# A helical minibinder against YabA

The starting design is a 90-residue minibinder that lays two helices along a helical stretch of YabA, a replication initiation control protein from Apilactobacillus. Its first helix supplies most of the contacts, mixing hydrophobic packing with salt bridges. All structures and binding outcomes here are computed, not measured.

Target: MEKRELYDGIKDLESQTELMLTQFTEVRKALTEVMEENAELRIENQHLHDFINEQKENVENDNKKSRPRSSKSRENLEHLFNEGFHVCIEFYGSHRENDESCIFCNEILNR

Starting design: SLPGESEEEKQARILRESEAILAAMDVELAKMASYLRQIRGLKALVKNNEPSEIDLDEVMEKAASTARKVARAANALLAYIPQFLRVQAS

In silico complex, binder last:
């Protein structure tokens, strides 16, 4: 076997190994991003659950006391709405048609 | 889910386990980078008509083994992604 043929074979092996390393490094980075996003969504879901329970308490108690709402929960609902989703009870999580306003969502967001 | 585990404890456990799997992937990627450096060294020796004690078949087999370990670690992490997030993403 000529040394040129051996050299070309090693060069091909180098290229394949470098491609594998690059691809797996990108996968490793993507997995970190997915895990971080998953953790954020779980926290957001818990805040939305807490906001719904706060609304139920306020309705049942009927002006028992005036207090500001949690700005974190409101920010989460505004984020979902700005992403084009309903935040109202009837259509929660469904995409709004053409990103148009929803009168029921506006009632939730303006409280 | 473990018996008696709160949701907060479950999320903390998943985070620790995920970080351990990510750390294991980093170790395997460092090994693959080392194998790439060995392949480059062998390429240079062959170009300069110099002898080498590097066993190319062994390096390739070890690199392939490392690639399989990275793939298995990635699959293990998928078990921690909630089903509804994967459905929404598709």
């Amino acid at each position: 076997m000529e040394k040129r043929e051996l050299y070309d074979g090693i060069k091909d092996l180098e290229s394949q190994t470098e491609l594998m390393l690059t691809q797996f490094t990108e996968v490793r980075k993507a997995l970190t991003e997915v895990m971080e996003e998953n953790a954020e969504l779980r926290i957001e879901n818990q805040h939305l659950h807490d906001f719904i329970n706060e609304q139920k308490e306020n309705v049942e108690n009927d002006n028992k006391k005036s207090r500001p709402r949690s700005s974190k929960s409101r920010e989460n609902l505004e984020h979902l709405f700005n992403e084009g989703f309903h935040v109202c009870i009837e259509f929660y999580g469904s995409h709004r048609e053409n990103d148009e306003s929803c009168i029921f969502c506006n009632e939730i967001l303006n409280r | 889910s473990l018996p008696g585990e709160s949701e907060e404890e479950k999320q903390a456990r998943i985070l620790r386990e995920s970080e351990a799997i990510l750390a294991a992937m980093d170790v395997e990627l460092a090994k693959m980078a080392s194998y790439l450096r060995q392949i480059r060294g062998l390429k240079a020796l062959v170009k300069n008509n110099e002898p080498s004690e590097i066993d190319l078949d062994e390096v390739m087999e070890k690199a392939a083994s490392t690639a399989r370990k990275v793939a298995r670690a990635a699959n293990a992490l998928l078990a921690y992604i909630p089903q509804f997030l994967r459905v929404q993403a598709s």

Each step mutates the incumbent, the best design so far.

## Salt bridges and neighbouring packing

Binder D26 forms a salt bridge with target R28, while L56 grazes target I10 and L13. Is D26R+L56I predicted to bind less or more avidly? Less avidly, with no reliable pose. Placing arginine opposite arginine is a plausible cause, though L56I may contribute.

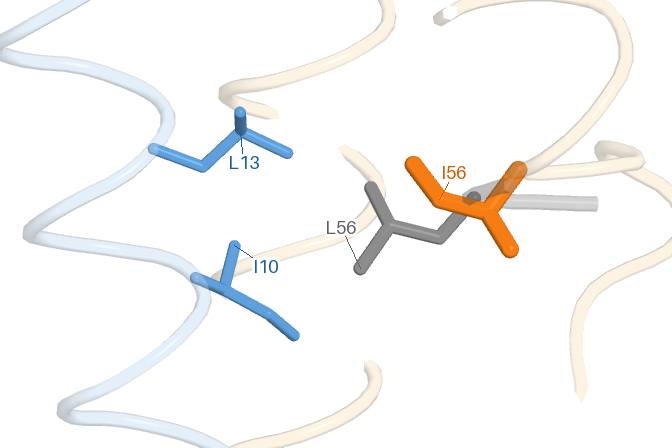
L56I overlaid near target I10 and L13, with the old side chain gray, the new orange and target residues blue. In every panel, a dashed line is a polar contact in that particular model; the text goes by what most predictions agree on, which may be fewer bonds.

Binder L22 meets target R28 and L31; K43 lies against target Y7, I10 and K11 and pairs with E14. How does L22G+K43M change predicted affinity? It falls, and the placement becomes uncertain. Lost leucine packing and a lost charge pair could both matter.

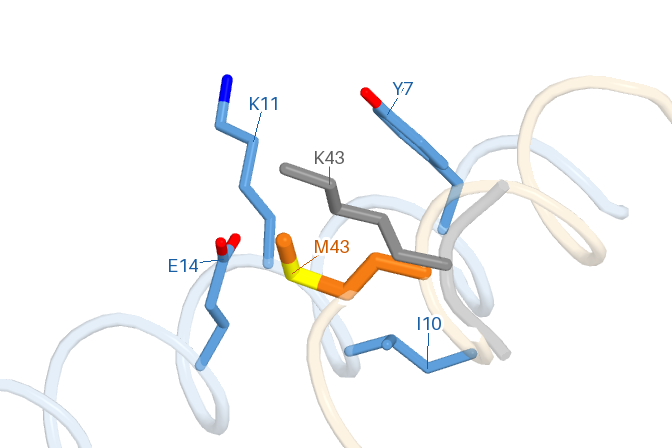
K43M overlaid near target Y7, I10, K11 and E14.

Binder L36 rests on target E14, T17 and E18, and L42 on target I10. Any predicted binding penalty from L36S+L42F? Yes, a penalty, and no dependable pose. Serine may leave a gap, while phenylalanine may crowd its site.

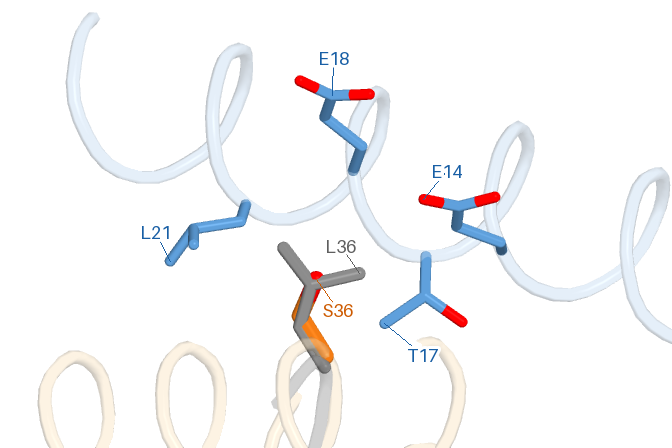
L36S overlaid near target E14, T17, E18 and L21.

## The second helix and the interface edge

Binder M60 touches target L13, while F84 has no lasting partner. Should M60A+F84Q bind less or more avidly? More avidly, by prediction, and both mutations enter the incumbent. A60 still touches target L13 and Q84 stays free. Binder I81 gains target M35, while L22 loses its backbone hydrogen bond to target R28. Less bulk may let the helix settle differently, but neither mutation can be credited alone.

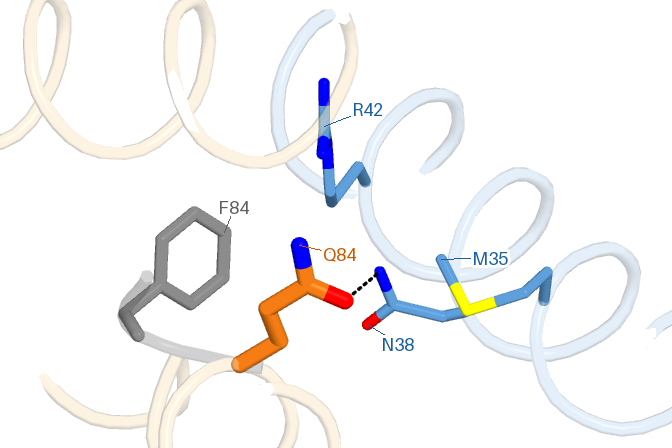
F84Q near target M35, N38 and R42.

Binder L15 has no stable contact, and L85 brushes target N38 and L41. What does L15F+L85Y do to predicted affinity? It falls. Y85 sits free, yet F15 reaches target A39, and binder L22 and M32 gain target L31 and F24, respectively. These contacts do not explain the decline.

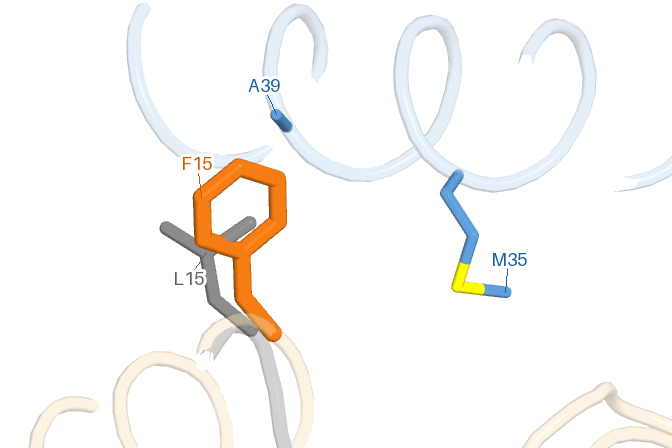
L15F overlaid near target M35 and A39.

## Along the target helix

Binder I39 sits on target L13, E14 and T17, and V46 on target K3, L6, Y7 and I10. Does I39Y+V46Y carry a predicted penalty? Yes, a large one, leaving the pose unresolved. One or both rings probably exceed the available space.

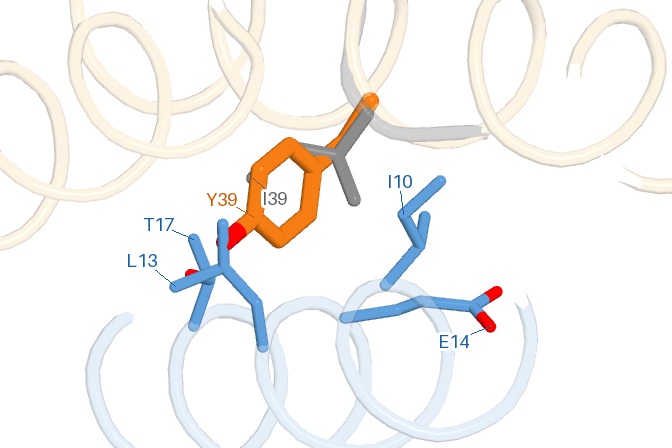
I39Y overlaid near target I10, L13, E14 and T17.

Binder L42 contacts target I10, and L85 skims target N38 and L41. Is L42I+L85H expected to bind less or more avidly? About equally, so the incumbent stays. I42 only grazes target I10, H85 has no steady partner, and binder L15 gains target A39. The weakened contacts appear dispensable.

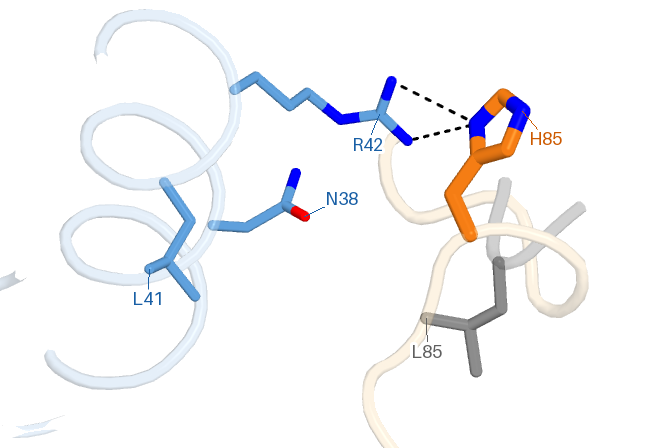
L85H near target N38, L41 and R42.

Binder A33 just reaches target L21, while L42 leans on target I10. How does predicted affinity respond to A33V+L42R? It falls sharply, with no trustworthy pose. A charge beside hydrophobic target I10 may be costly, and valine suits helices less than alanine does.

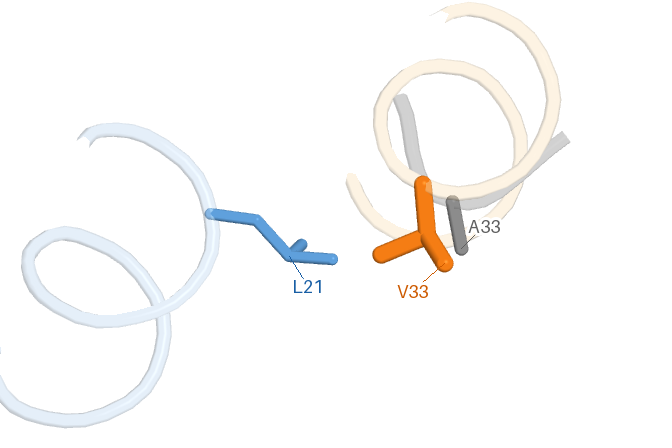
A33V overlaid near target L21.

Binder K43 pairs with target E14, and L77 covers target L31. Any predicted cost to K43L+L77Y? Yes, a heavy one, and no clear binding arrangement. Leucine cannot keep the salt bridge, a likely contributor, though tyrosine may also fit poorly.

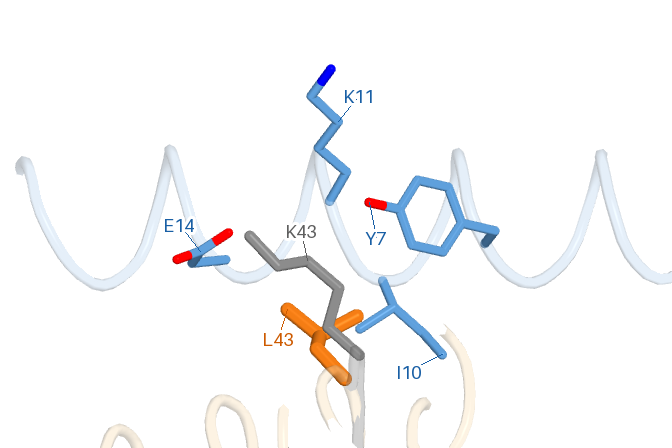
K43L overlaid near target Y7, I10, K11 and E14.

Binder D26 pairs with target R28, and L56 now rests against target I10 and L13. Is D26L+L56R modelled as binding less or more avidly? Far less avidly, without a settled pose. Removing a charge pair and putting charge into a hydrophobic patch could each hurt.

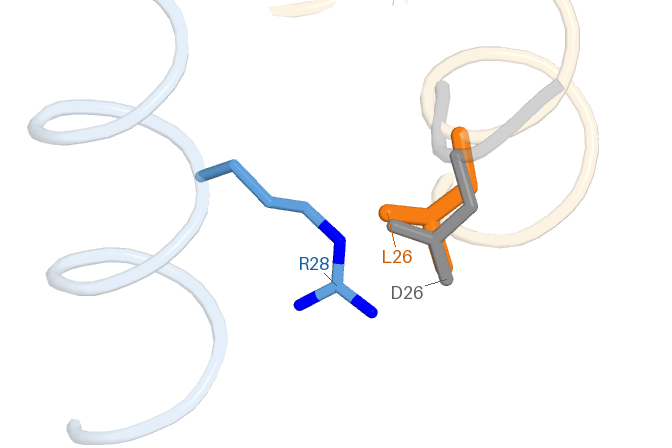
D26L overlaid near target R28.

Binder V46 contacts target K3, L6, Y7 and I10, while A67 meets target F24. Where does predicted affinity go with V46W+A67M? It falls. W46 keeps those neighbours and M67 touches target T17, M20 and F24, but the pose shifts: binder N49 loses packing on target K3, and L56 on target L13. The added bulk may displace the binder.

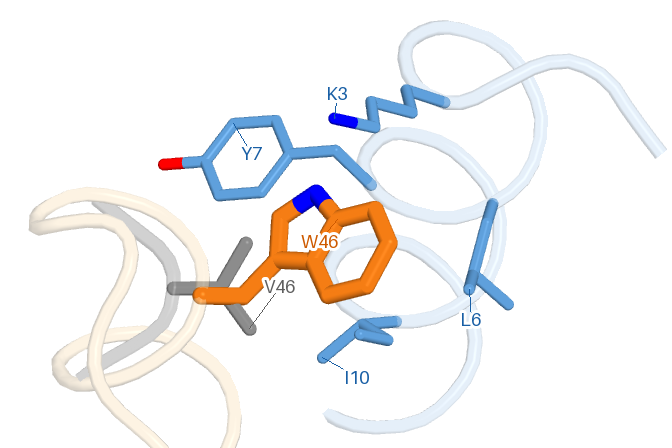
V46W overlaid near target K3, L6, Y7 and I10.

Binder D26 bridges to target R28, whereas Q84 lacks a regular partner. Is a binding penalty predicted for D26L+Q84R? Yes, a large one, with the pose undetermined. Since Q84 has no steady contact to lose, the missing salt bridge is the likelier cause.

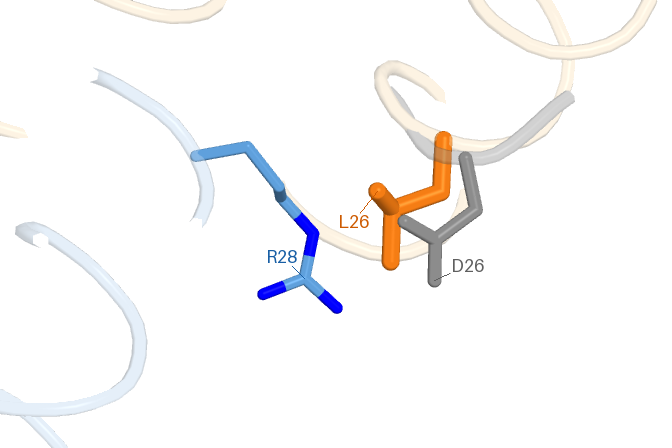
D26L overlaid beside target R28.

Binder K43 bridges to target E14, and A71 faces target F24. Should K43Y+A71Y bind less or more avidly? Far less avidly in the prediction, which yields no reliable placement. Losing lysine's charge is again suspect, as is crowding at target F24.

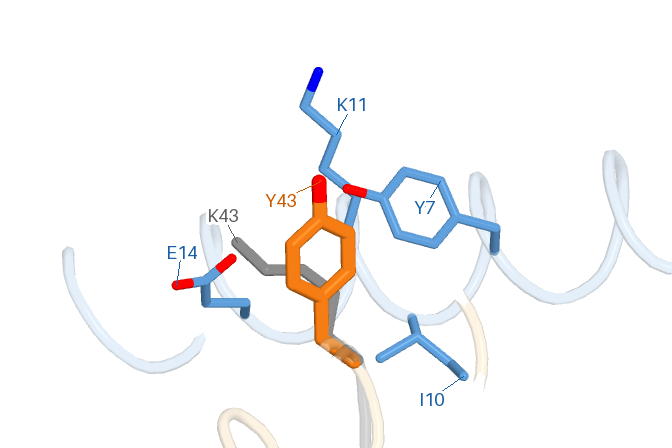
K43Y overlaid near target Y7, I10, K11 and E14.

Binder A33 lightly touches target L21, as L85 does target N38 and L41. How does A33I+L85N affect predicted affinity? It drops steeply, and no firm pose emerges. Such faint contacts explain little, although both replacements may destabilize their helices.

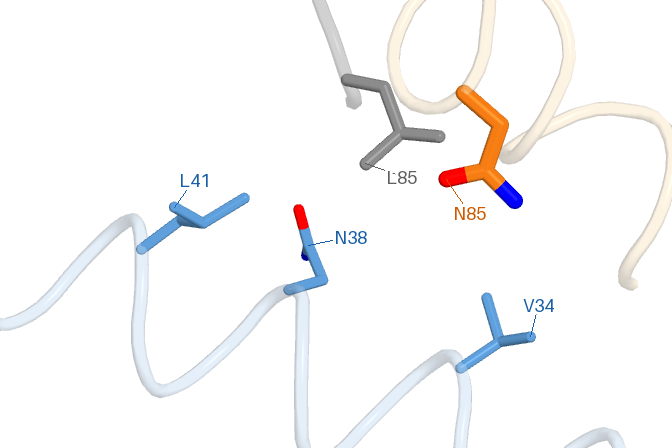
L85N overlaid near target V34, N38 and L41.

## Around target F24 and toward the target's N-terminus

Binder A67 lies against target F24, while P82 makes no lasting contact. Any predicted penalty from A67G+P82T? None; it is a large bonus, and both mutations join the incumbent. The pose shifts, leaving G67 grazing target L13 and T82 free. Binder L22 gains a backbone hydrogen bond to target R28 and packing on target L31. Meanwhile, binder L42 and V46 leave target I10, N49 loses a hydrogen bond to target K3, and K10 nears the like-charged target R42. Removing proline may regularize the second helix, and glycine may make room, but their effects cannot be separated.

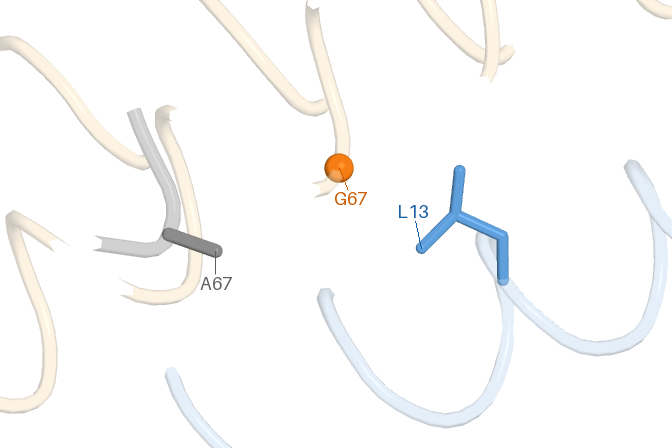
A67G overlaid near target L13.

Binder L78 now contacts target F24, and Q83 has no steady partner. Is L78I+Q83E predicted to bind less or more avidly? About equally, so neither is kept. I78 retains target F24 and E83 stays free. Target R42 loses both its proximity to binder K10 and its backbone hydrogen bond with binder S90, changes that may cancel.

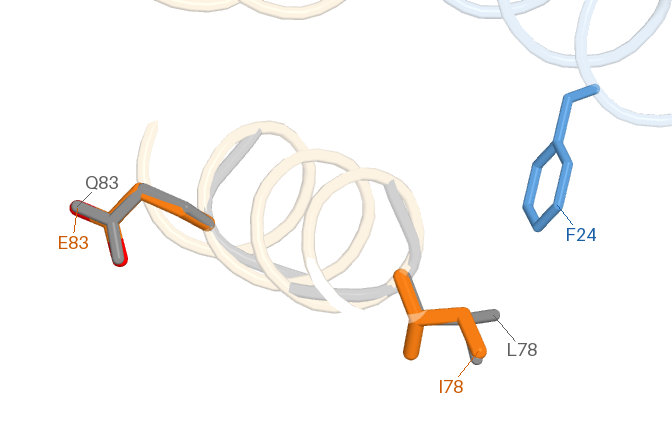
L78I+Q83E overlaid near target F24.

Binder R40 forms salt bridges with target E14 and E18, while V46 meets target K3, L6 and Y7. What happens to predicted affinity with R40H+V46W? It falls sharply. H40 hydrogen-bonds to target E14 without either salt bridge, W46 keeps its neighbours, and binder L22 loses its recently gained contacts. Lost charge pairing and tryptophan's bulk may both contribute.

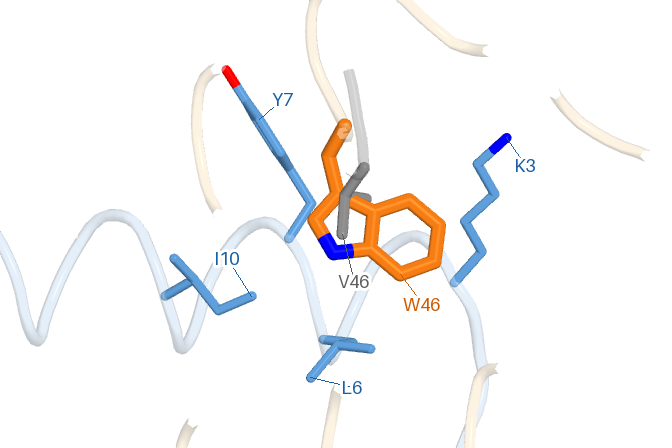
V46W overlaid near target K3, L6, Y7 and I10.

Binder A33 brushes target L21, and I81 rests on target F24 and V27. Any predicted penalty from A33D+I81V? Essentially none, and no bonus either, so the incumbent stays. D33 packs against target L21, while V81 keeps only target V27. Binder M32 also loses target F24, but I14 gains target R42 as binder K10 moves away. Gains and losses seem to balance.

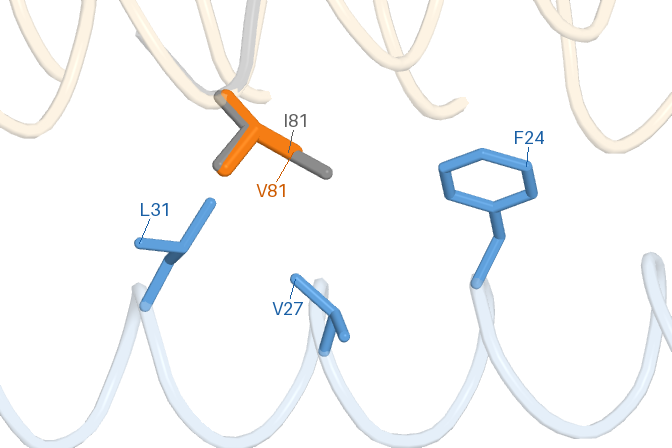
I81V near target F24, V27 and L31.

## The whole interface

The best design carries M60A+A67G+P82T+F84Q and is predicted, with a confident pose, to bind far better than the start.

Final design: SLPGESEEEKQARILRESEAILAAMDVELAKMASYLRQIRGLKALVKNNEPSEIDLDEVAEKAASTGRKVARAANALLAYITQQLRVQAS

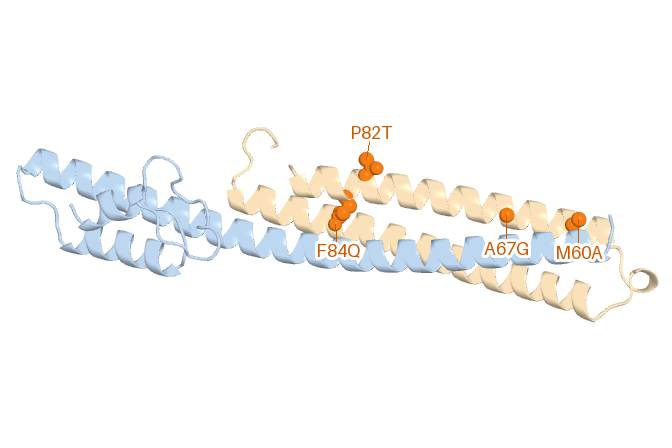
The final complex, with the target pale blue, the binder pale orange and side chains that differ from the start as orange spheres.

The predictions favor a hydrophobic stripe of binder L22, M25, L29, M32, L36 and I39 along the target helix, with binder A74, L77, L78 and I81 gathered around target F24. They also favor complementary charges: binder D26 opposite target R28, and binder R40 and K43 opposite target E14, with R40 also reaching target E18. On the second helix, the preferred combination has small residues at 60 and 67, threonine in place of proline at 82 and glutamine at 84.

Because the mutations come in pairs, advice on single positions remains inference. The predictions argue against removing those charges, shrinking binder L22 or L36, placing arginine at 42 or 56, using valine or isoleucine at 33, or putting large aromatic rings at 39, 46, 71 or 77.